Edits to an antibody Fv against a heavy-metal-associated domain

A surface rich in glycine gives a binder few side chains to grip, and exposed backbone and nearby carboxylates are costly to bury without polar partners. This was the problem posed by a heavy-metal-associated domain-containing protein from Gemmatimonadota, where the site combined a glycine-rich, cysteine-bearing loop with an acidic helix and the edge of a sheet. All structures and outcomes described here were computed, and none was tested by experiment.

The target sequence was: METARLKIGGMTCGHCVETVEKVLQNQGGVRNATVHLDSGAADVEYDAGSIAPEQLIAAVEAEGYTAAIGGNSAGGAR

The starting antibody Fv was: VH: EVQLLESGGGLVQPGGSLRLSCAASGFTFSDYVMSWVRQAPGKGLEWVSAIDPVFGPTYYADSVKGRFTISRDNSKNTLYLQMNSLRAEDTAVYYCAKVTLEDGGKLFWGQGTLVTVSS VL: DIVMTQSPDSLAVSLGERATINCKSSQSLYDSKRKGNWLAWYQQKPGQPPKLLIYWGSTRESGVPDRFSGSGSGTDFTLTISSLQAEDVAVYYCQQGYSTHTTFGQGTKVEIK

Predicted starting complex, target first:
Amino acid sequence: METARLKIGGMTCGHCVETVEKVLQNQGGVRNATVHLDSGAADVEYDAGSIAPEQLIAAVEAEGYTAAIGGNSAGGAR
Amino acid sequence: EVQLLESGGGLVQPGGSLRLSCAASGFTFSDYVMSWVRQAPGKGLEWVSAIDPVFGPTYYADSVKGRFTISRDNSKNTLYLQMNSLRAEDTAVYYCAKVTLEDGGKLFWGQGTLVTVSS
Amino acid sequence: DIVMTQSPDSLAVSLGERATINCKSSQSLYDSKRKGNWLAWYQQKPGQPPKLLIYWGSTRESGVPDRFSGSGSGTDFTLTISSLQAEDVAVYYCQQGYSTHTTFGQGTKVEIK
Repeated sequence: METARLKIGGMTCGHCVETVEKVLQNQGGVRNATVHLDSGAADVEYDAGSIAPEQLIAAVEAEGYTAAIGGNSAGGAR
Repeated sequence: EVQLLESGGGLVQPGGSLRLSCAASGFTFSDYVMSWVRQAPGKGLEWVSAIDPVFGPTYYADSVKGRFTISRDNSKNTLYLQMNSLRAEDTAVYYCAKVTLEDGGKLFWGQGTLVTVSS
Repeated sequence: DIVMTQSPDSLAVSLGERATINCKSSQSLYDSKRKGNWLAWYQQKPGQPPKLLIYWGSTRESGVPDRFSGSGSGTDFTLTISSLQAEDVAVYYCQQGYSTHTTFGQGTKVEIK
């Protein structure tokens, strides 16, 4: 199991967050996807033998969001 | 403490332009969705535009699409609204708002800046 | 767009009495993963910006008096002021954060009877 950190653009609302969470979680080889709502980041635990981070990006982009590998978790500021 | 201070409002003729600014402090500006919400005199609240902190996707209400442009400068902690082709119905107090998704999409509001579009 | 409908449009309540404001959304705002609703309540006094009272449907913002409470879930929400004070004369708005095009109820004006 490896972890990929994604930066995701376009998560502006509750529906947006739910969509991104579902699409990442539903990818074969993904164990868990944690979305950090205000930073626009996600941490995805995945089986590197089953899926590559580029496929995670493609899945998110297919739903109309932008995505790239990298970025830090949000600082949790209010 | 979170602070949002709008500026740039004023009186303008129909067809004119204004640029609104919102100076932000007291939070990590680059982490948050920012929004403009307006209120016409004696009326309710109407969402105008939002900008995402990651890669900068922008969103607009249909009533302003093609005329207004939202932008942000994270190095200056400043949100902008460029308003072109202004109409009488754009007359309102314009509020800068910080969106906190972790808290259910709650808004923190600035003090507002008045835009009056009149001949 | 998610339509937010408040009732009543205006409400006159005696000092110290209960004020109740209803808000209905055209679709569910409930988030089962976060166990809360994408719903907030705001107070607005003349000449002032809106002030947050309640978020996640029922969580009181820091510094908001405990006479303000939010309840309901899904599509039906209520703001209650348990003992109306003079400083509570204002217009109250509900707001949904579920869609990017955030929408507000039309507002409820609360007055002293």

Binder residues are marked HC (heavy chain) or LC (light chain) and numbered sequentially along each chain; unmarked residues belong to the target. Initially, CDR-H2 lay across Lys7 to Gly10, CDR-H3 reached Thr12, Cys13, Leu37 and Asp38, and CDR-L1 and CDR-L3 faced the helix from Gly14 to Glu21. Each variant was compared with the parent, the best design at that point.

The LC T100Q variant was predicted to bind more tightly than the starting design, and became the parent. In CDR-L3, LC Thr100 had packed against Thr12 and hydrogen-bonded to it, whereas the longer glutamine only grazed Gly10, Thr12, Cys13 and Cys16. These lighter contacts did not explain the gain.

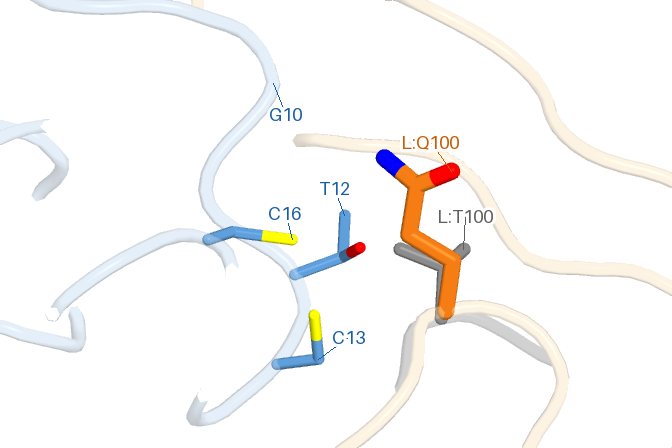
LC T100Q near Gly10, Thr12, Cys13 and Cys16, with the old side chain gray, the new one orange and target residues blue. The close-ups each come from a single predicted structure, whose polar contacts are dashed; the description keeps to bonds found in a majority of the models.

Carrying LC R34P, the binder was impaired in predicted binding. Proline kept this CDR-L1 position against Leu37 but could not replace the arginine's salt bridge to Glu21, a likely cause of the loss. HC Asp52 also shifted its packing from Gly9 and Gly10 to Thr12.

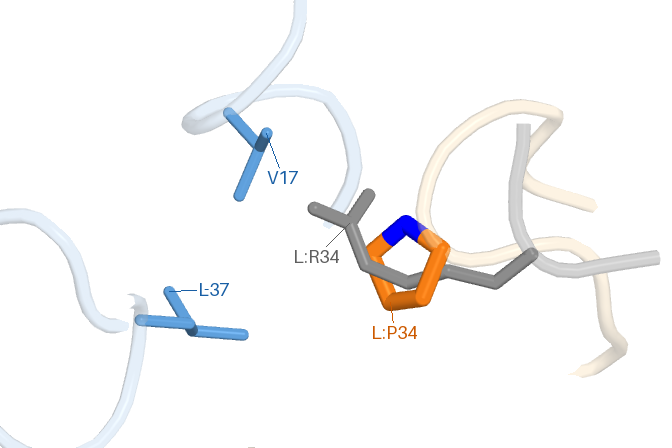
LC R34P near Val17 and Leu37, with the old binder laid onto the new pose.

For HC F55Y, HC L101A and LC W38F together, the computed verdict was a large loss. HC Phe55 had rested on Lys7, Thr66 and Ala67, HC Leu101 on Thr12, Cys13 and Leu37, and LC Trp38 on Cys13, Gly14 and Leu37. Shrinking the latter two may have hollowed out the interface, but the variant could not be placed reliably, and no edit could be singled out.

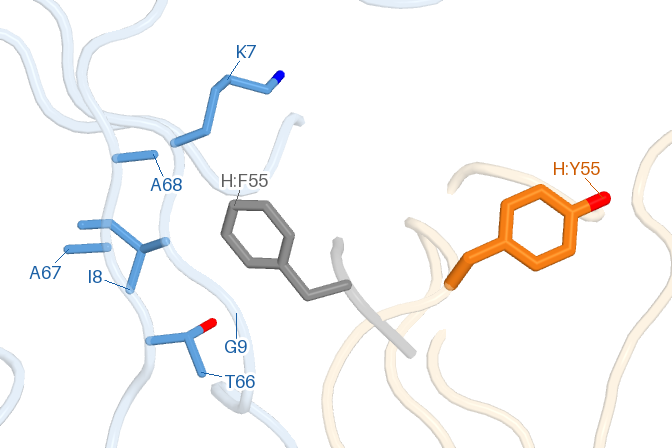
HC F55Y with Lys7, Ile8, Gly9 and Thr66 to Ala68.

As far as predicted binding went, HC V33A was detrimental. Alanine in CDR-H1 still touched Thr12, presumably filling less of the space than valine. HC Tyr59 gained a hydrogen bond to the Gly10 backbone, but packing was lost between HC Glu102 and Asp38 and between LC Trp38 and Leu37.

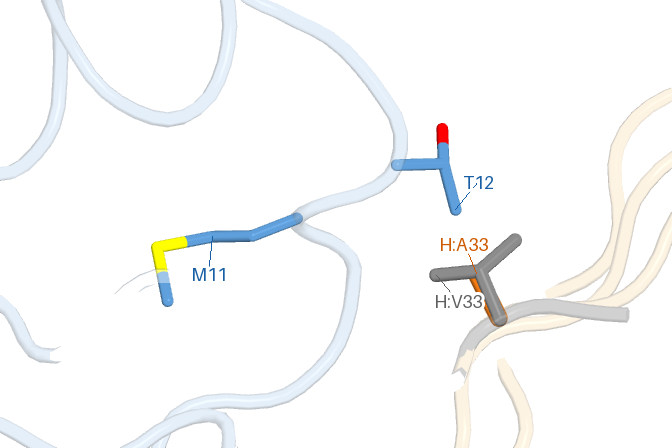
HC V33A beside Met11 and Thr12.

In the LC S99K variant, modelled recognition of the target was about equal to the parent's. Serine had only brushed Cys13, while lysine lay against His15 without forming a salt bridge. This contact brought no evident benefit, and serine stayed.

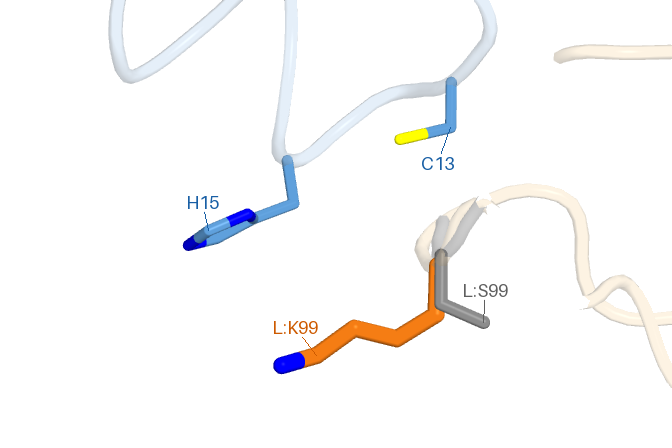
LC S99K near Cys13 and His15.

The variant combining HC D31F, HC L101F and LC D31E, modelled with the target, appeared a much weaker binder. HC Phe31 exchanged faint contact with Asp38 and Ser39 for the tail, Gly76 to Arg78. HC Phe101 reached Met11 and Val17, but its backbone bond to Asp38 disappeared, as did that of HC Glu102. LC Glu31 brought negative charge near Glu21 as well as Glu18. Either the lost bonds or repulsion could have contributed.

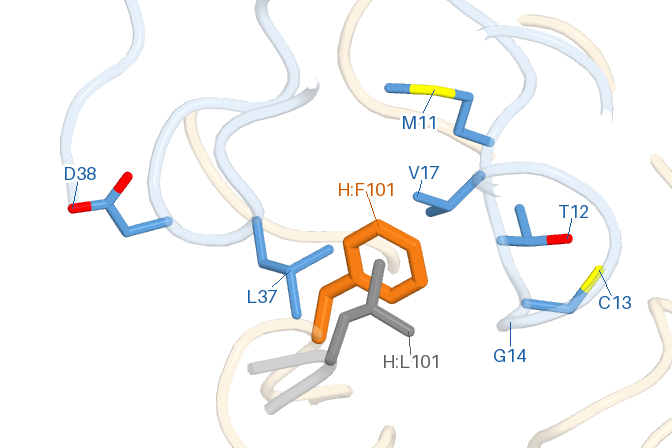
HC L101F among Met11 to Gly14, Val17, Leu37 and Asp38.

A variant with HC P57L, LC D31Y and LC Y98F was predicted to bind about as tightly as the parent, and was not kept. HC Leu57 retained Gly9 but left Gly10. LC Tyr31 removed a like charge near Glu18 and hydrogen-bonded to Glu21. LC Phe98 gave up the tyrosine's bond to Glu18 while preserving backbone bonds to Gly14 and His15. Gains and losses may have cancelled.

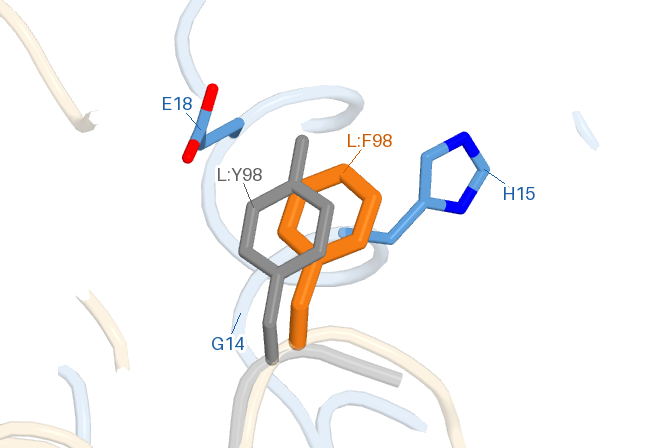
LC Y98F beside Gly14, His15 and Glu18.

With HC V33L, HC D52Y and LC Y98H, the binder was severely impaired in predicted binding. HC Leu33 remained on Thr12. HC Tyr52 spread across Gly9 to Thr12 but lacked the aspartate's bonds to the Gly10 and Met11 backbone, and LC His98 lost its packing on Gly14 and all contact with Glu18. Two enlarged side chains may have crowded the loop, although neither was tested alone.

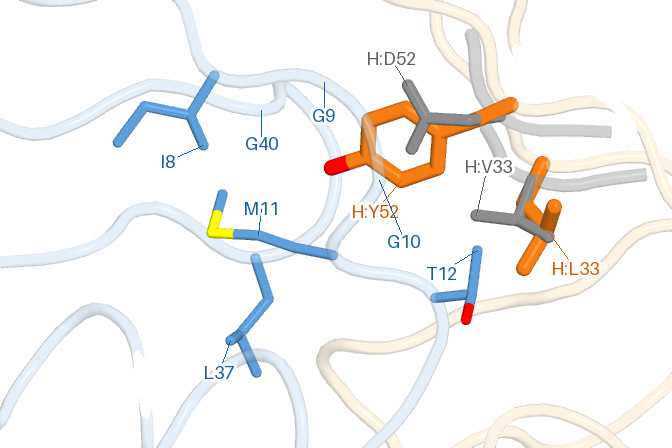
HC D52Y and HC V33L near Ile8 to Thr12, Leu37 and Gly40.

The computed verdict on HC L101V was neutral. Valine kept Thr12 and touched Arg78, but lost Cys13, Leu37 and the backbone bond to Asp38. Those contacts were apparently not indispensable, though leucine was retained.

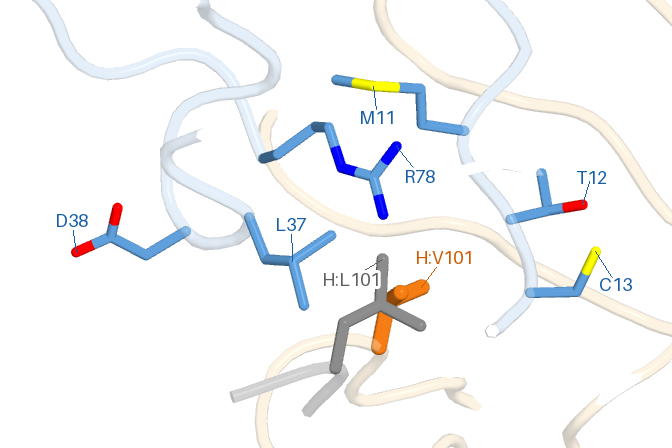
HC L101V near Thr12, Cys13, Leu37, Asp38 and Arg78.

For predicted binding, LC R34T was strongly detrimental. Threonine made no persistent contact, forfeiting both the Glu21 salt bridge and the packing on Leu37. Both replacements of this arginine had thus removed its charge and fared worse, and proline's remaining contact with Leu37 may have accounted for its smaller loss.

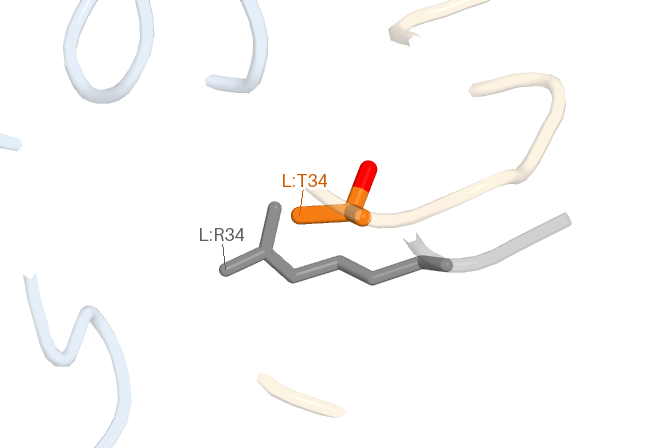
LC R34T, with the old binder laid onto the new pose and no target residue close enough to draw.

In the HC D31Y variant, predicted recognition was poorer than in the parent. Tyrosine in CDR-H1 bonded to the Gly75 backbone and packed on Gly76 to Arg78, while HC Tyr32 lost Asp38 and HC Val54 lost Gly40. As with phenylalanine here, the ring engaged a probably flexible tail, which seemed poor compensation for contacts on the folded domain.

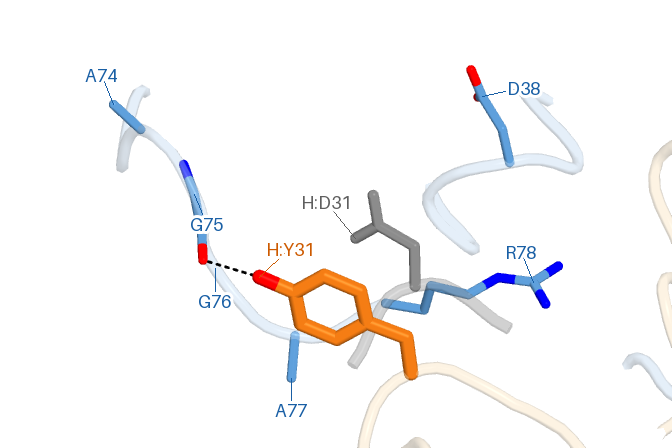
HC D31Y near Asp38 and Ala74 to Arg78.

Modelled with HC V33I, LC D31Y and LC W38Y, the Fv seemed a far weaker binder. HC Ile33 stayed on Thr12, but LC Tyr31 now scarcely reached Val17, and LC Tyr38 kept Gly14 without Cys13 or Leu37. The HC Leu101 backbone bond to Asp38 also went. The smaller ring was a plausible, but unisolated, cause.

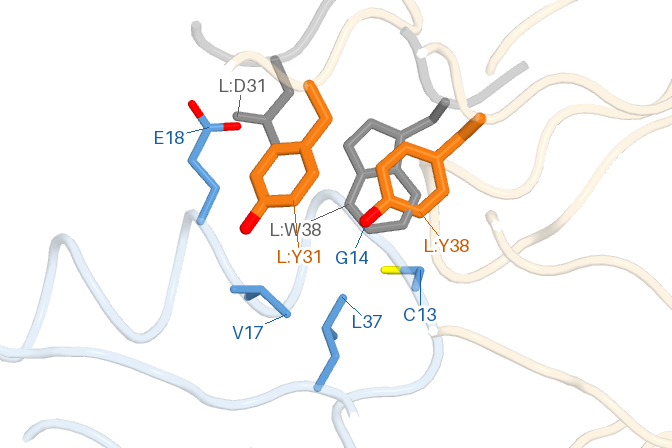
LC W38Y and LC D31Y near Cys13, Gly14, Val17, Glu18 and Leu37.

The HC P57L variant was predicted to bind more tightly, and became the new parent. Leucine packed on Gly9 alone, where proline had also touched Gly10. HC Phe55 gained Gly9 and LC Gln100 bonded to Thr12, although HC Asp52 lost Gly10. An aliphatic side chain may have helped CDR-H2 settle on the exposed glycine, a benefit apparently masked earlier by the accompanying LC edits.

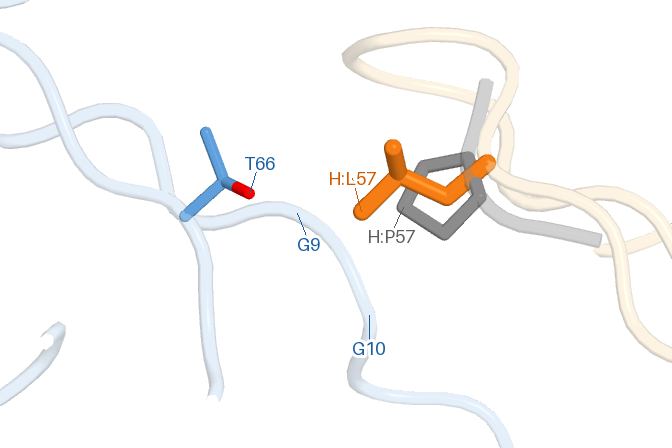
HC P57L beside Gly9, Gly10 and Thr66.

Carrying HC L57F, the binder was predicted to be weaker than this parent. The ring added Thr66 to its contact with Gly9, and HC Asp52 recovered Gly10, but the bond from LC Gln100 to Thr12 vanished. The extra bulk may have undone the fit that leucine allowed.

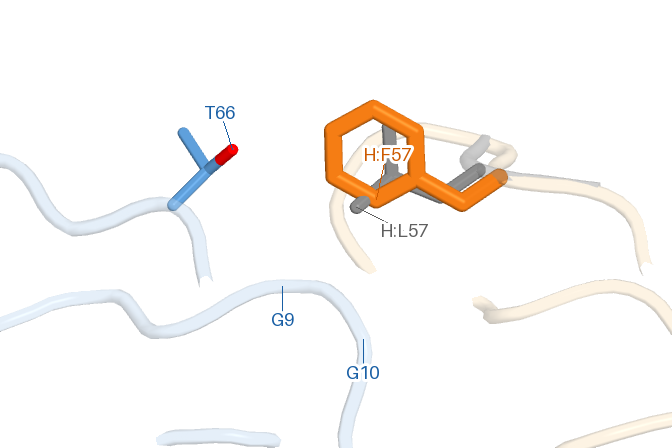
HC L57F beside Gly9, Gly10 and Thr66.

For HC D52R, HC F55V and HC E102W, the computed verdict was a heavy loss. HC Asp52 had touched Gly9, HC Phe55 had covered Lys7 to Gly9 and Thr66, and HC Glu102 had bonded to the Leu37 backbone and, through its own backbone, to Asp38. No dependable bound arrangement emerged, so the cause remained unresolved.

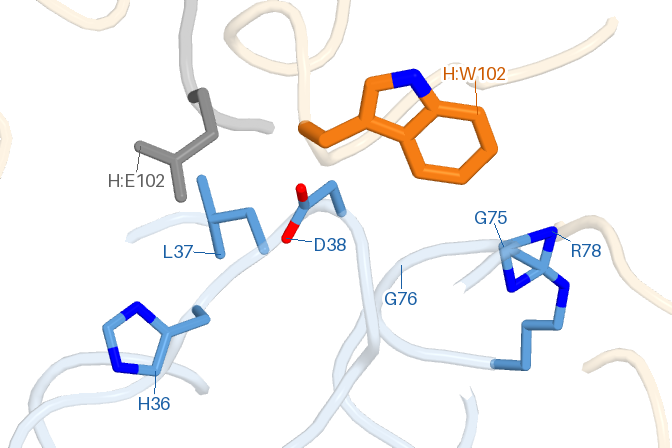
HC E102W with His36 to Asp38, Gly75, Gly76 and Arg78.

As far as predicted binding went, HC D31N, LC G97S and LC Y98L were jointly beneficial, and were kept. HC Asn31 removed a negative charge near Asp38, packed on Ser39 and formed a backbone-to-backbone bond with it. LC Ser97 preserved the backbone bond to Gly14, and LC Leu98 held Gly14 and His15 as tyrosine had, without bonding to Glu18. The Ser39 contact offered a plausible explanation, but the edits were not separated.

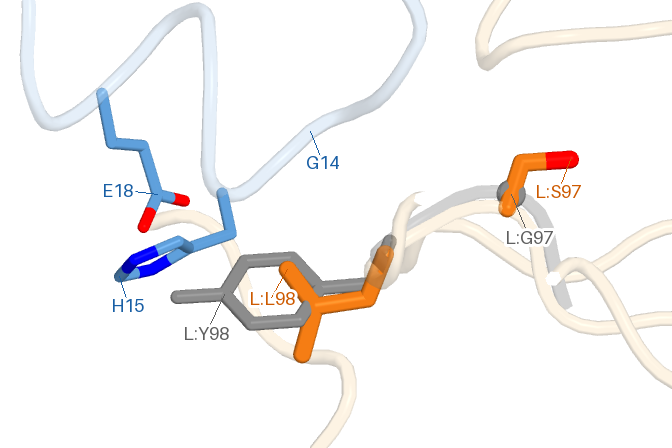
LC Y98L and LC G97S beside Gly14, His15 and Glu18.

This variant was the best overall, carrying HC D31N, HC P57L, LC G97S, LC Y98L and LC T100Q. Its interface was modelled with confidence, and it was predicted to bind far better than the starting design.

Its sequence was: VH: EVQLLESGGGLVQPGGSLRLSCAASGFTFSNYVMSWVRQAPGKGLEWVSAIDPVFGLTYYADSVKGRFTISRDNSKNTLYLQMNSLRAEDTAVYYCAKVTLEDGGKLFWGQGTLVTVSS VL: DIVMTQSPDSLAVSLGERATINCKSSQSLYDSKRKGNWLAWYQQKPGQPPKLLIYWGSTRESGVPDRFSGSGSGTDFTLTISSLQAEDVAVYYCQQSLSQHTTFGQGTKVEIK

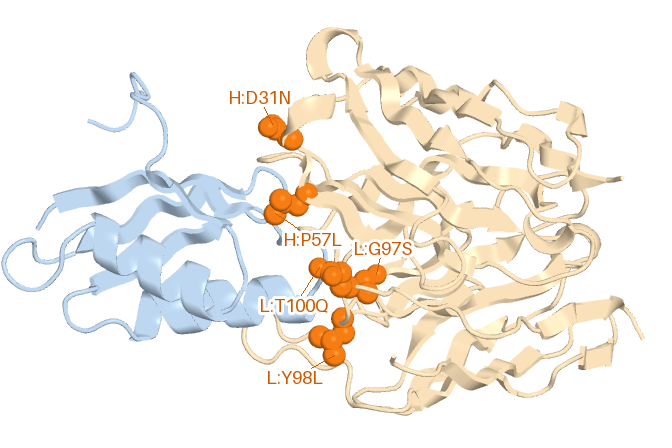
The final complex, with the target pale blue, the binder pale orange and side chains that differ from the start shown as orange spheres.

Taken together, the predictions favored a long, positive side chain opposite Glu21, as LC Arg34 supplied, and moderately sized aliphatic residues on the glycine-rich loop, namely HC Val33 against Thr12 and HC Leu57 against Gly9. Leucine or valine served at HC position 101, and glutamine was preferred to threonine at LC position 100. CDR-L3 held Gly14 and His15 through backbone bonds that survived several side-chain changes, while a small, neutral polar residue at HC position 31 appeared to suit Ser39.

The predictions disfavored removing LC Arg34, shrinking HC Val33 to alanine, and placing aromatic rings at HC positions 31 or 57. HC Asp52, HC Phe55, HC Glu102 and LC Trp38 also seemed best retained, although they were changed only in combinations. Added contact alone, particularly with the target's tail, was no guide to better predicted binding.